# Shaping a minibinder for a biotin carboxyl carrier protein

The target, biotin carboxyl carrier protein of Rhizobium acetyl-CoA carboxylase: MTADIGQVAGAAVEVNEKAGMVTAPVFGVLHASPAPGDPPFVAVGDDVIEGQTLFIIEAMKVFNKIAAPHAGKITRLTDVNGSEVEVGDMLAEIA

The starting binder, 94 residues long: SSSRRRRRQRRALRREERRQRRLLAEMAGMSVEDKVRYMRGEAERAGFSPEQARSAERLLDSYLEQAKGMSPEEREQHFEEQLEMFVIMLDRAQ

Structure prediction before any mutation:
Amino acid sequence: MTADIGQVAGAAVEVNEKAGMVTAPVFGVLHASPAPGDPPFVAVGDDVIEGQTLFIIEAMKVFNKIAAPHAGKITRLTDVNGSEVEVGDMLAEIA
Amino acid sequence: SSSRRRRRQRRALRREERRQRRLLAEMAGMSVEDKVRYMRGEAERAGFSPEQARSAERLLDSYLEQAKGMSPEEREQHFEEQLEMFVIMLDRAQ
């Protein structure tokens, strides 16, 4: 595994196992819940399973589900709900 | 406990998958317009809040607009993808 895809380049090559990084696969507006006012899909400290919805990214009026790539605990979560994200932006860390 | 939480989460995912399969079957063969009408009925029965209804309408409008430029095969694949998002909204409303 290239463990540092979601990390700042260079340093992470020497660090072996780290929490899984979930990054934005497309440019768009990040939604932390299915509608304004709804509880967020997940929060830091939550246990998640593979396939569990973490975010939705709205790109060019297309909605894209961002699902957990594996089970684990959410250790970090972006706080940019309602804002644009770019390809590669960190959205979540799952340990 | 995390074990109980994981079991609840798996049940929720299976429920979403079953609902999507059921809705796909129910709307098989419908026009794009009839599919949208059907989904609006589902949202109405689900008791969406005003914010949930607005989000659902944005999804449905997106589907209608994008379908205009698609082949029949592309429309069906696109519908399945957008239906997945709609099911997420339905499950959160209940």
């Amino acid at each position: 595994m290239t463990a540092d895809i979601g990390q700042v380049a260079g340093a992470a090559v020497e660090v072996n196992e780290k929490a899984g990084m979930v990054t934005a696969p497309v440019f768009g507006v990040l939604h932390a819940s299915p509608a304004p006012g709804d509880p967020p899909f997940v929060a830091v400290g939550d246990d998640v399973i593979e396939g569990q919805t973490l975010f939705i990214i709205e790109a060019m009026k297309v909605f894209n589900k961002i699902a957990a790539p594996h089970a684990g605990k959410i250790t970090r979560l972006t706080d940019v709900n309602g804002s644009e994200v770019e390809v590669g932006d960190m959205l979540a860390e799952i340990a | 406990s995390s074990s109980r939480r994981r079991r609840r989460q798996r049940r929720a995912l299976r429920r979403e998958e079953r609902r999507q399969r059921r809705l796909l079957a129910e709307m098989a063969g419908m026009s794009v317009e009839d599919k949208v009408r059907y989904m609006r009925g589902e949202a109405e029965r689900a008791g969406f809040s005003p914010e949930q209804a607005r989000s659902a309408e944005r999804l449905l409008d997106s589907y209608l607009e994008q379908a205009k430029g698609m082949s029949p095969e592309e429309r069906e694949q696109h519908f399945e993808e957008q239906l997945e998002m709609f099911v997420i909204m339905l499950d959160r409303a209940q």

The site spans target strands and loops. Binder helix 1 lies by the target's D47 and I49, helix 3 runs from its A35 and D38 to K61, and helix 4 covers its F41, I56, F63 and K65.

Nothing here is measured: all structures and effects on binding are computed. Each candidate changes the binder and is compared with the baseline, the best design so far.

## 1. R6K and Q52F

If you try R6K with Q52F, what do you anticipate?

Result: A large decline in predicted binding.

In the baseline, helix 1's R6 rests on target I49, while helix 3's Q52 touches target A35 and hydrogen-bonds to D38. Phenylalanine cannot make that bond, a possible cost, though the candidate's pose is too uncertain to tell.

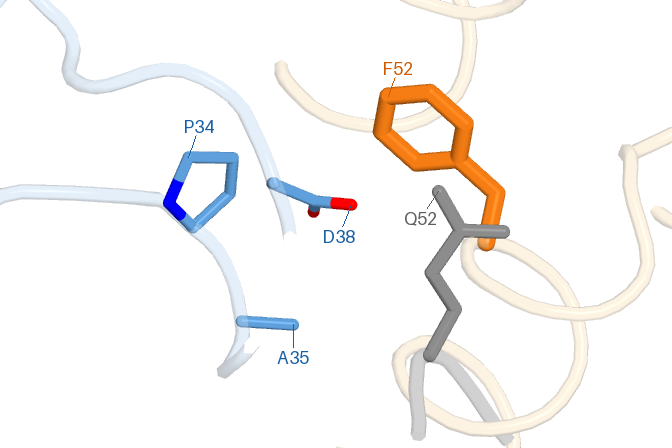
Q52F near target P34, A35 and D38, with the old side chain gray, the new orange and target residues blue. Only one of the repeated predictions is pictured each time, with dashes for its possible hydrogen bonds; the description keeps to bonds found in a majority of the models.

## 2. S2R and R5Y

Do S2R and R5Y strengthen binding?

Result: No; predicted binding roughly matches the baseline.

Both helix 1 positions initially just graze the target. R2 now forms a salt bridge with target D47, and Y5 bonds to its backbone. But binder Q9 loses its own bond there, and R2 approaches the target's positive K73, perhaps cancelling the gains.

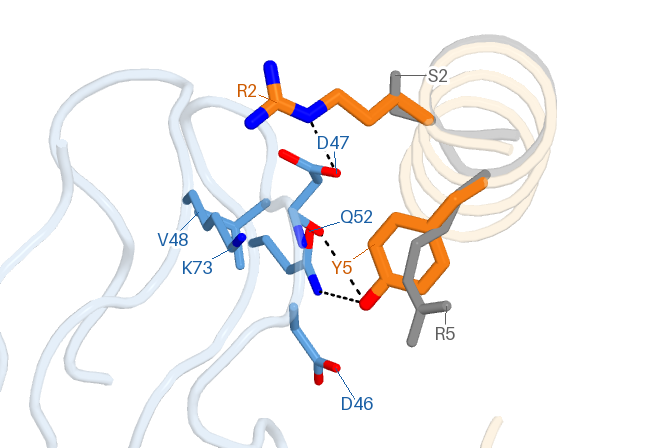
S2R and R5Y near target D46, D47 and K73.

## 3. S2Y and L13S

Would a candidate with S2Y and L13S bind less well?

Result: Yes, far less well, the prediction says.

Binder S2 hardly reaches target D47, whereas L13, further along helix 1, lies against target I49 and G51. No reliable pose emerges, but small, polar serine plausibly gives up a useful hydrophobic contact.

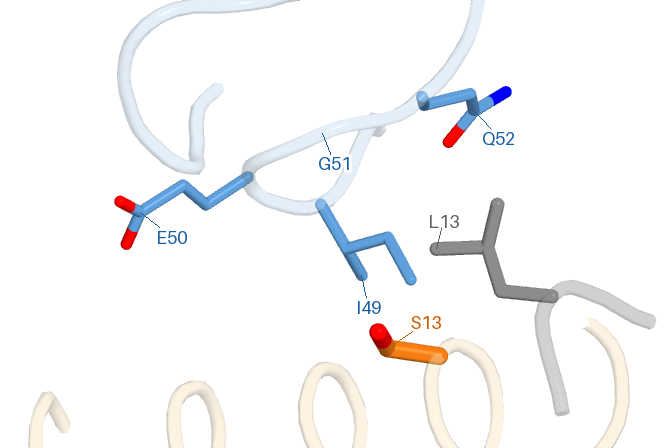
L13S beside target I49, E50 and G51.

## 4. R6I and Q66D

How would you summarise the effect of R6I with Q66D?

Result: Reduced predicted binding.

These changes replace R6, against target I49, and helix 3's Q66, which bonds to the target's K61 backbone. Aspartate is shorter and cannot donate a hydrogen bond, but with the placement uncertain, the cause stays open.

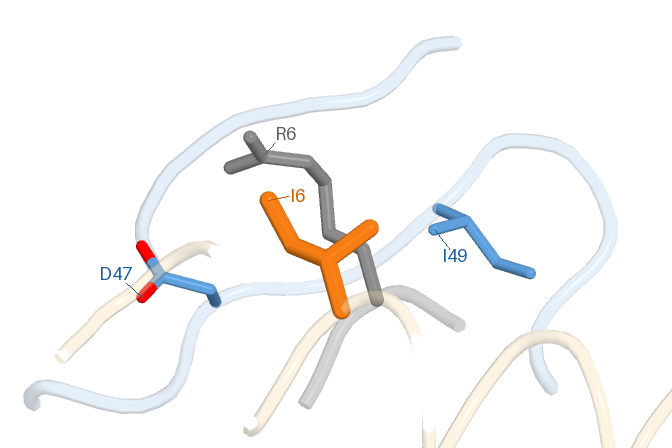
R6I beside target D47 and I49.

## 5. R6Y and Q52S

Is R6Y with Q52S favourable or unfavourable?

Result: Unfavourable for modelled binding.

A ring replaces the flexible arginine on target I49, and serine may be too short to reach target D38 as glutamine does. The model cannot settle on a pose, so either could be responsible.

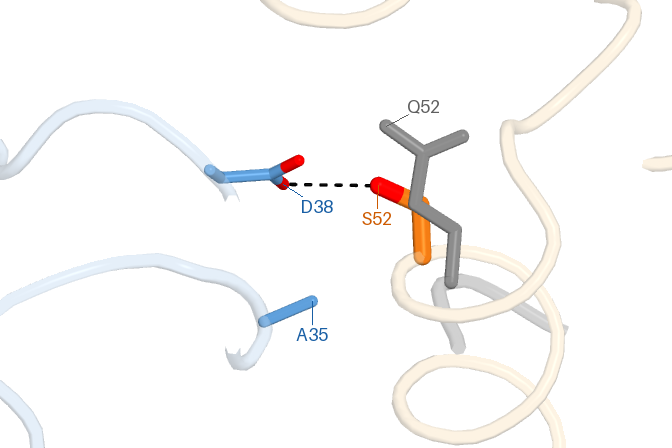
Q52S near target A35 and D38.

## 6. L13N and S55K

In which direction do L13N and S55K push binding?

Result: Steeply downward, as predicted by the model.

Polar asparagine replaces the leucine on target I49 and G51. In helix 3, long, charged lysine replaces a small serine against target A35. Lost hydrophobic contact and crowding are both plausible, though no dependable pose confirms either.

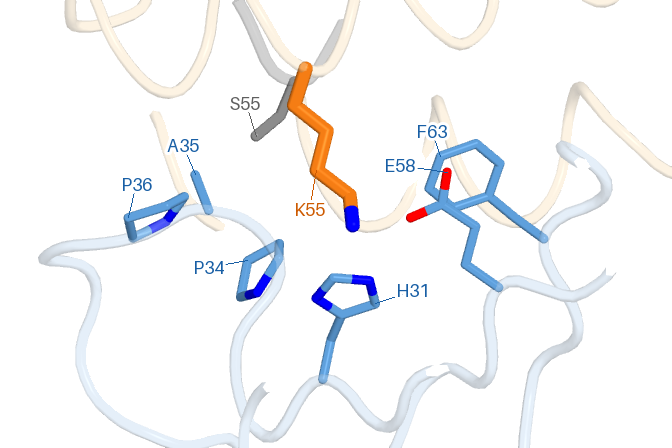
S55K, laid onto the baseline's pose, near target P34, A35 and P36.

## 7. L13M and L59T

What would you expect from L13M with L59T?

Result: A large predicted decline.

Methionine keeps position 13 hydrophobic but alters its shape. Threonine shortens helix 3's L59, which leans on target F63, and suits helices less well. The new contacts are unresolved, but both changes may disturb a close nonpolar fit.

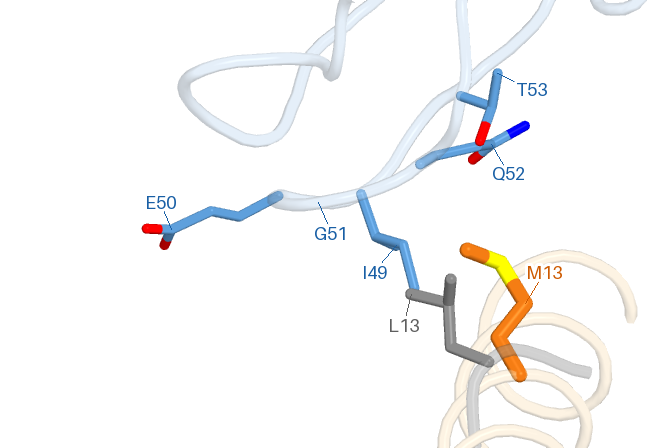
L13M, laid onto the baseline's pose, near target I49 and G51.

## 8. Q52I and M85R

Do Q52I and M85R bring stronger binding?

Result: No, predicted binding weakens greatly.

Isoleucine cannot keep Q52's bond to target D38. Helix 4's M85 nestles against target I56, F63 and K65, so arginine would put a charge on a largely nonpolar patch beside a lysine. This is inference, since the pose is unreliable.

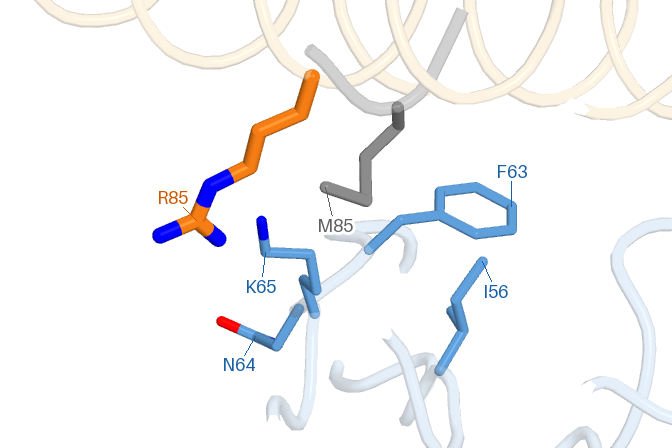
M85R, laid onto the baseline's pose, near target I56, F63 and K65.

## 9. Q82Y and M85E

Would Q82Y with M85E bind less well than the baseline?

Result: Yes, much less well in the model.

Helix 4's Q82 only brushes target V62 and F63, and tyrosine adds bulk there. No trustworthy pose results, but with both charges at position 85 appearing in poorer candidates, the target's I56 and F63 probably prefer a nonpolar partner.

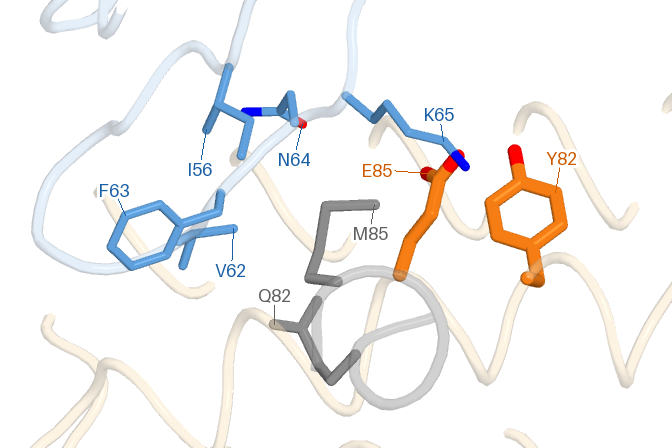
M85E and Q82Y near target I56, V62, F63 and K65.

## 10. S62N and E81Q

What do S62N and E81Q mean for binding?

Result: Enhanced predicted binding; both changes enter the baseline.

In helix 3, N62 keeps serine's contact and backbone bond with target K61. In helix 4, E81 has no stable partner, whereas Q81 bonds to target N64 and the F63 backbone. An amide can donate hydrogen bonds where a carboxylate cannot, which may explain the pair's gain.

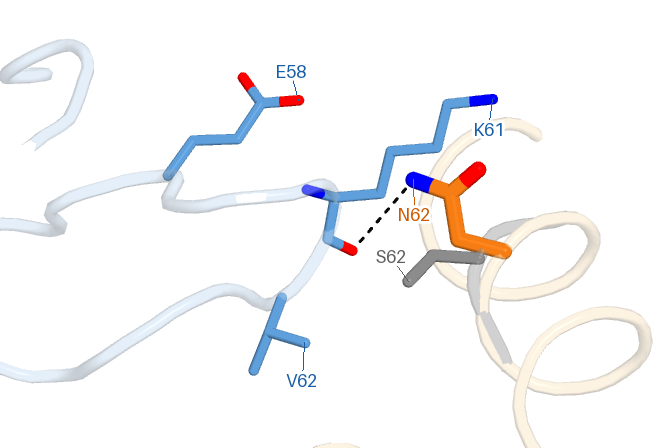
S62N near target E58, K61 and V62.

## 11. R58K and Q66V

Are R58K and Q66V favourable or unfavourable?

Result: Strongly favourable in prediction; both are carried forward.

In helix 3, K58 preserves arginine's salt bridge to target E58 and contact with F63. V66 gives up glutamine's bonds to the target's M60 and K61 backbone, and binder Q81 loses its F63 bond. Meanwhile binder E65 gains a salt bridge to target K61. That may help, but the contacts hardly explain so large a gain.

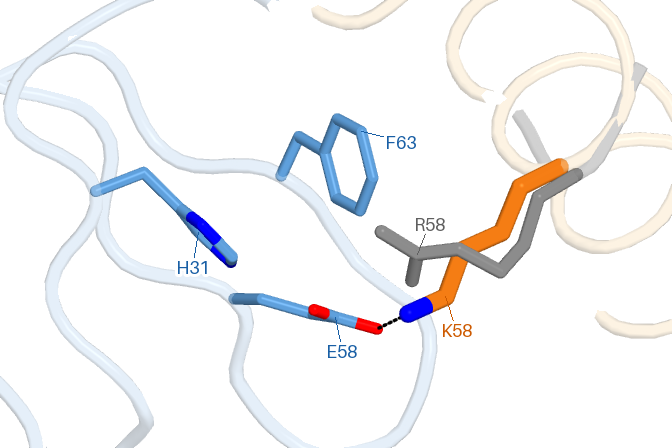
R58K near target H31, E58 and F63.

## 12. R6A and Q9A

Which way do R6A and Q9A move binding?

Result: Nowhere; the prediction stays about level.

In helix 1, A6 nearly loses touch with target I49. A9 retains that contact but drops glutamine's bond to the target's D47 backbone. Neither long side chain seems essential here, so the earlier declines involving position 6 need not reflect losing arginine.

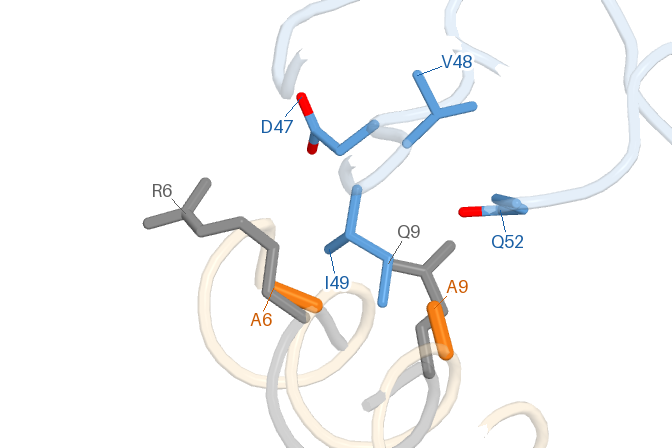
Q9A and R6A beside target D47 and I49.

## 13. R5P and R92N

If you try R5P with R92N, what follows?

Result: Essentially no change in expected binding.

Proline removes the salt bridge that binder R5 makes with target D47 in this baseline. Helix 4's N92 still touches target P34 but loses arginine's bond to the P39 backbone, while binder I88 gains contact with target K65. The lost polar links appear dispensable.

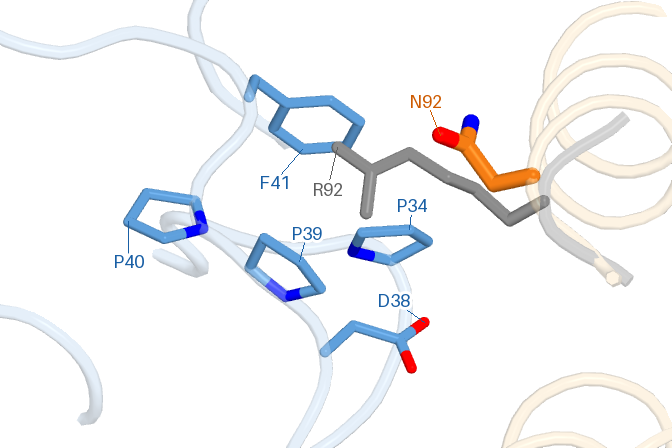
R92N near target P34, P39 and F41.

## 14. R10Q and I88Q

Do R10Q and I88Q improve binding?

Result: No, modelled binding weakens sharply.

Helix 1's Q10 touches target I49 just as arginine does. In helix 4, Q88 trades isoleucine's contact with target F41 for a hydrogen bond to T53, and binder M89 loses contact with target F63. The new bond is probably poor compensation for uncovering two aromatic rings.

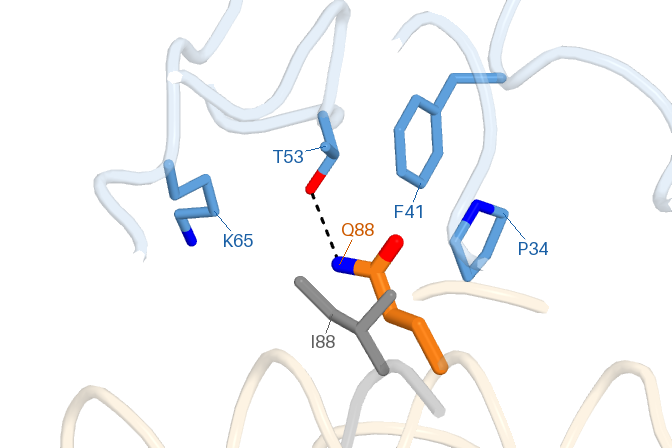
I88Q near target F41, T53 and K65.

## 15. L13F and Q52N

Would L13F with Q52N bind less well?

Result: Yes, far less well by prediction.

Binder F13 still meets target I49 and G51, although a ring may fit differently from leucine. N52, one carbon shorter than glutamine, loses the bond to target D38 and only skims A35. Either change could account for the drop.

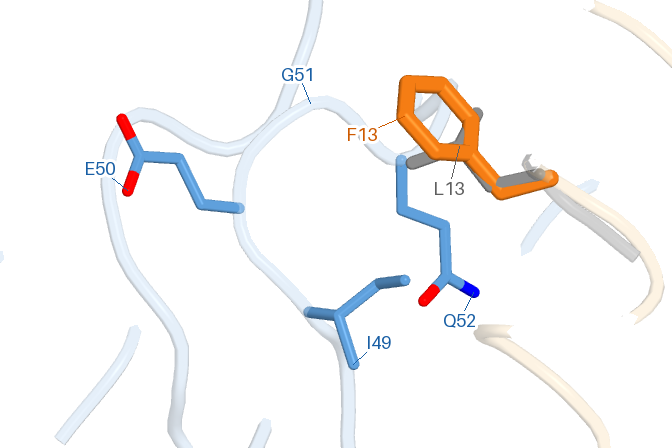
L13F beside target I49, E50 and G51.

## 16. R5Q and Q9A

How would you sum up R5Q with Q9A?

Result: Enhanced binding is predicted; both join the baseline.

Q5 swaps arginine's salt bridge with target D47 for a bond to its backbone, the link that A9 surrenders while staying on I49. Binder S2 also bonds to D47, though binder N62 loses its bond to target K61. Helix 1 may sit better this way; Q9A brought no gain alongside R6A, so its partner seems to matter.

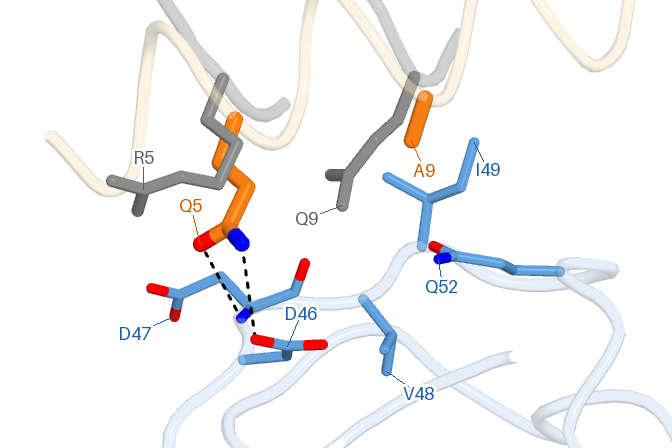
Q9A and R5Q near target D46, D47 and I49.

## 17. Q52N and M89I

Is Q52N with M89I favourable or unfavourable?

Result: Unfavourable, according to the model.

This time N52 keeps the bond to target D38, and helix 4's I89 touches target F63 as methionine does. Yet binder positions 52 and 55 both lose contact with target A35, and binder R92 loses its P39 backbone bond. Despite gains elsewhere, a looser hold on this target loop may be the cost.

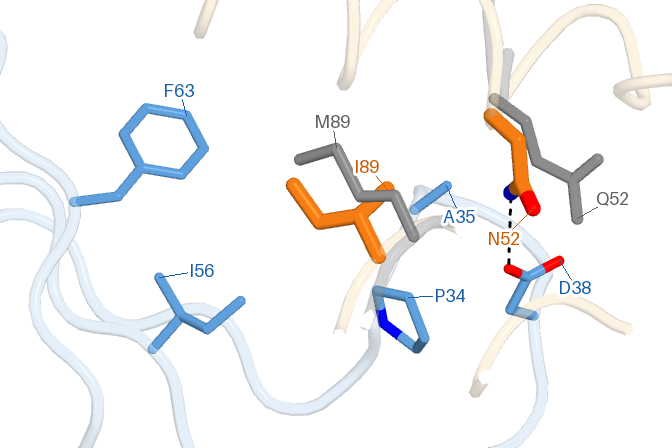
Q52N and M89I near target A35, D38 and F63.

## 18. E51S and M85V

In which direction do E51S and M85V push binding?

Result: Upward in prediction; both are kept.

In helix 3, S51 bonds to the backbone of target P36, a residue glutamate merely touches. V85 stays on target I56 and F63 but leaves K65, which binder I88 now contacts. Unlike arginine and glutamate, valine keeps the patch nonpolar, although neither change can be credited alone.

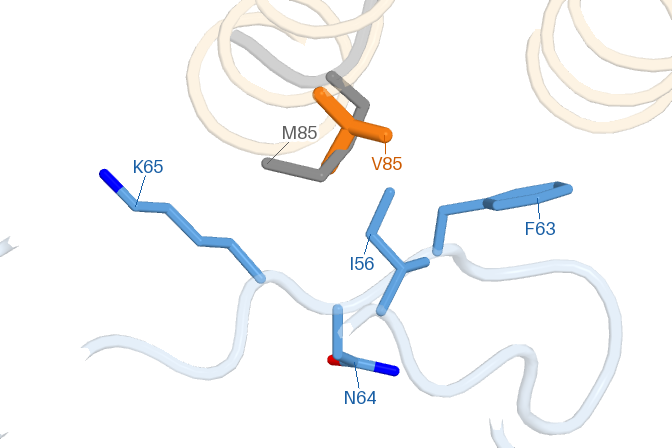
M85V beside target I56, F63 and K65.

## What the target wants

Candidate 18 is the best overall, with far better predicted binding than the start and a confidently modelled interface. It carries R5Q, Q9A, E51S, R58K, S62N, Q66V, E81Q and M85V.

Its sequence: SSSRQRRRARRALRREERRQRRLLAEMAGMSVEDKVRYMRGEAERAGFSPSQARSAEKLLDNYLEVAKGMSPEEREQHFEQQLEVFVIMLDRAQ

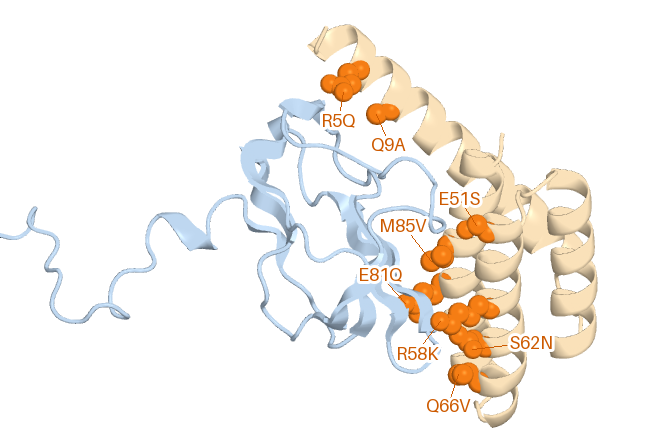
The final complex, with the target pale blue, the binder pale orange and side chains that differ from the start as orange spheres.

Because changes come in pairs, each position's preference is an inference. The predictions favour a hydrophobic centre: binder L59 and V85 on target F63, V85 also on I56, I88 on F41, and L13 on I49 and G51.

Around it, they favour polar groups of suitable reach: binder Q52 at target D38, S51 at the P36 backbone, Q81 at N64, and S2 and Q5 at D47. Binder K58, E65 and E84 complement the charges of target E58, K61 and K65, respectively. Binder positions 6, 9 and 92 can tolerate shorter side chains.

The predictions argue against charge at binder position 85, a polar residue at 88, and replacing L13 or Q52, since every candidate doing so fares worse. An extra hydrogen bond or salt bridge does not by itself ensure better predicted binding, especially when it costs hydrophobic contact.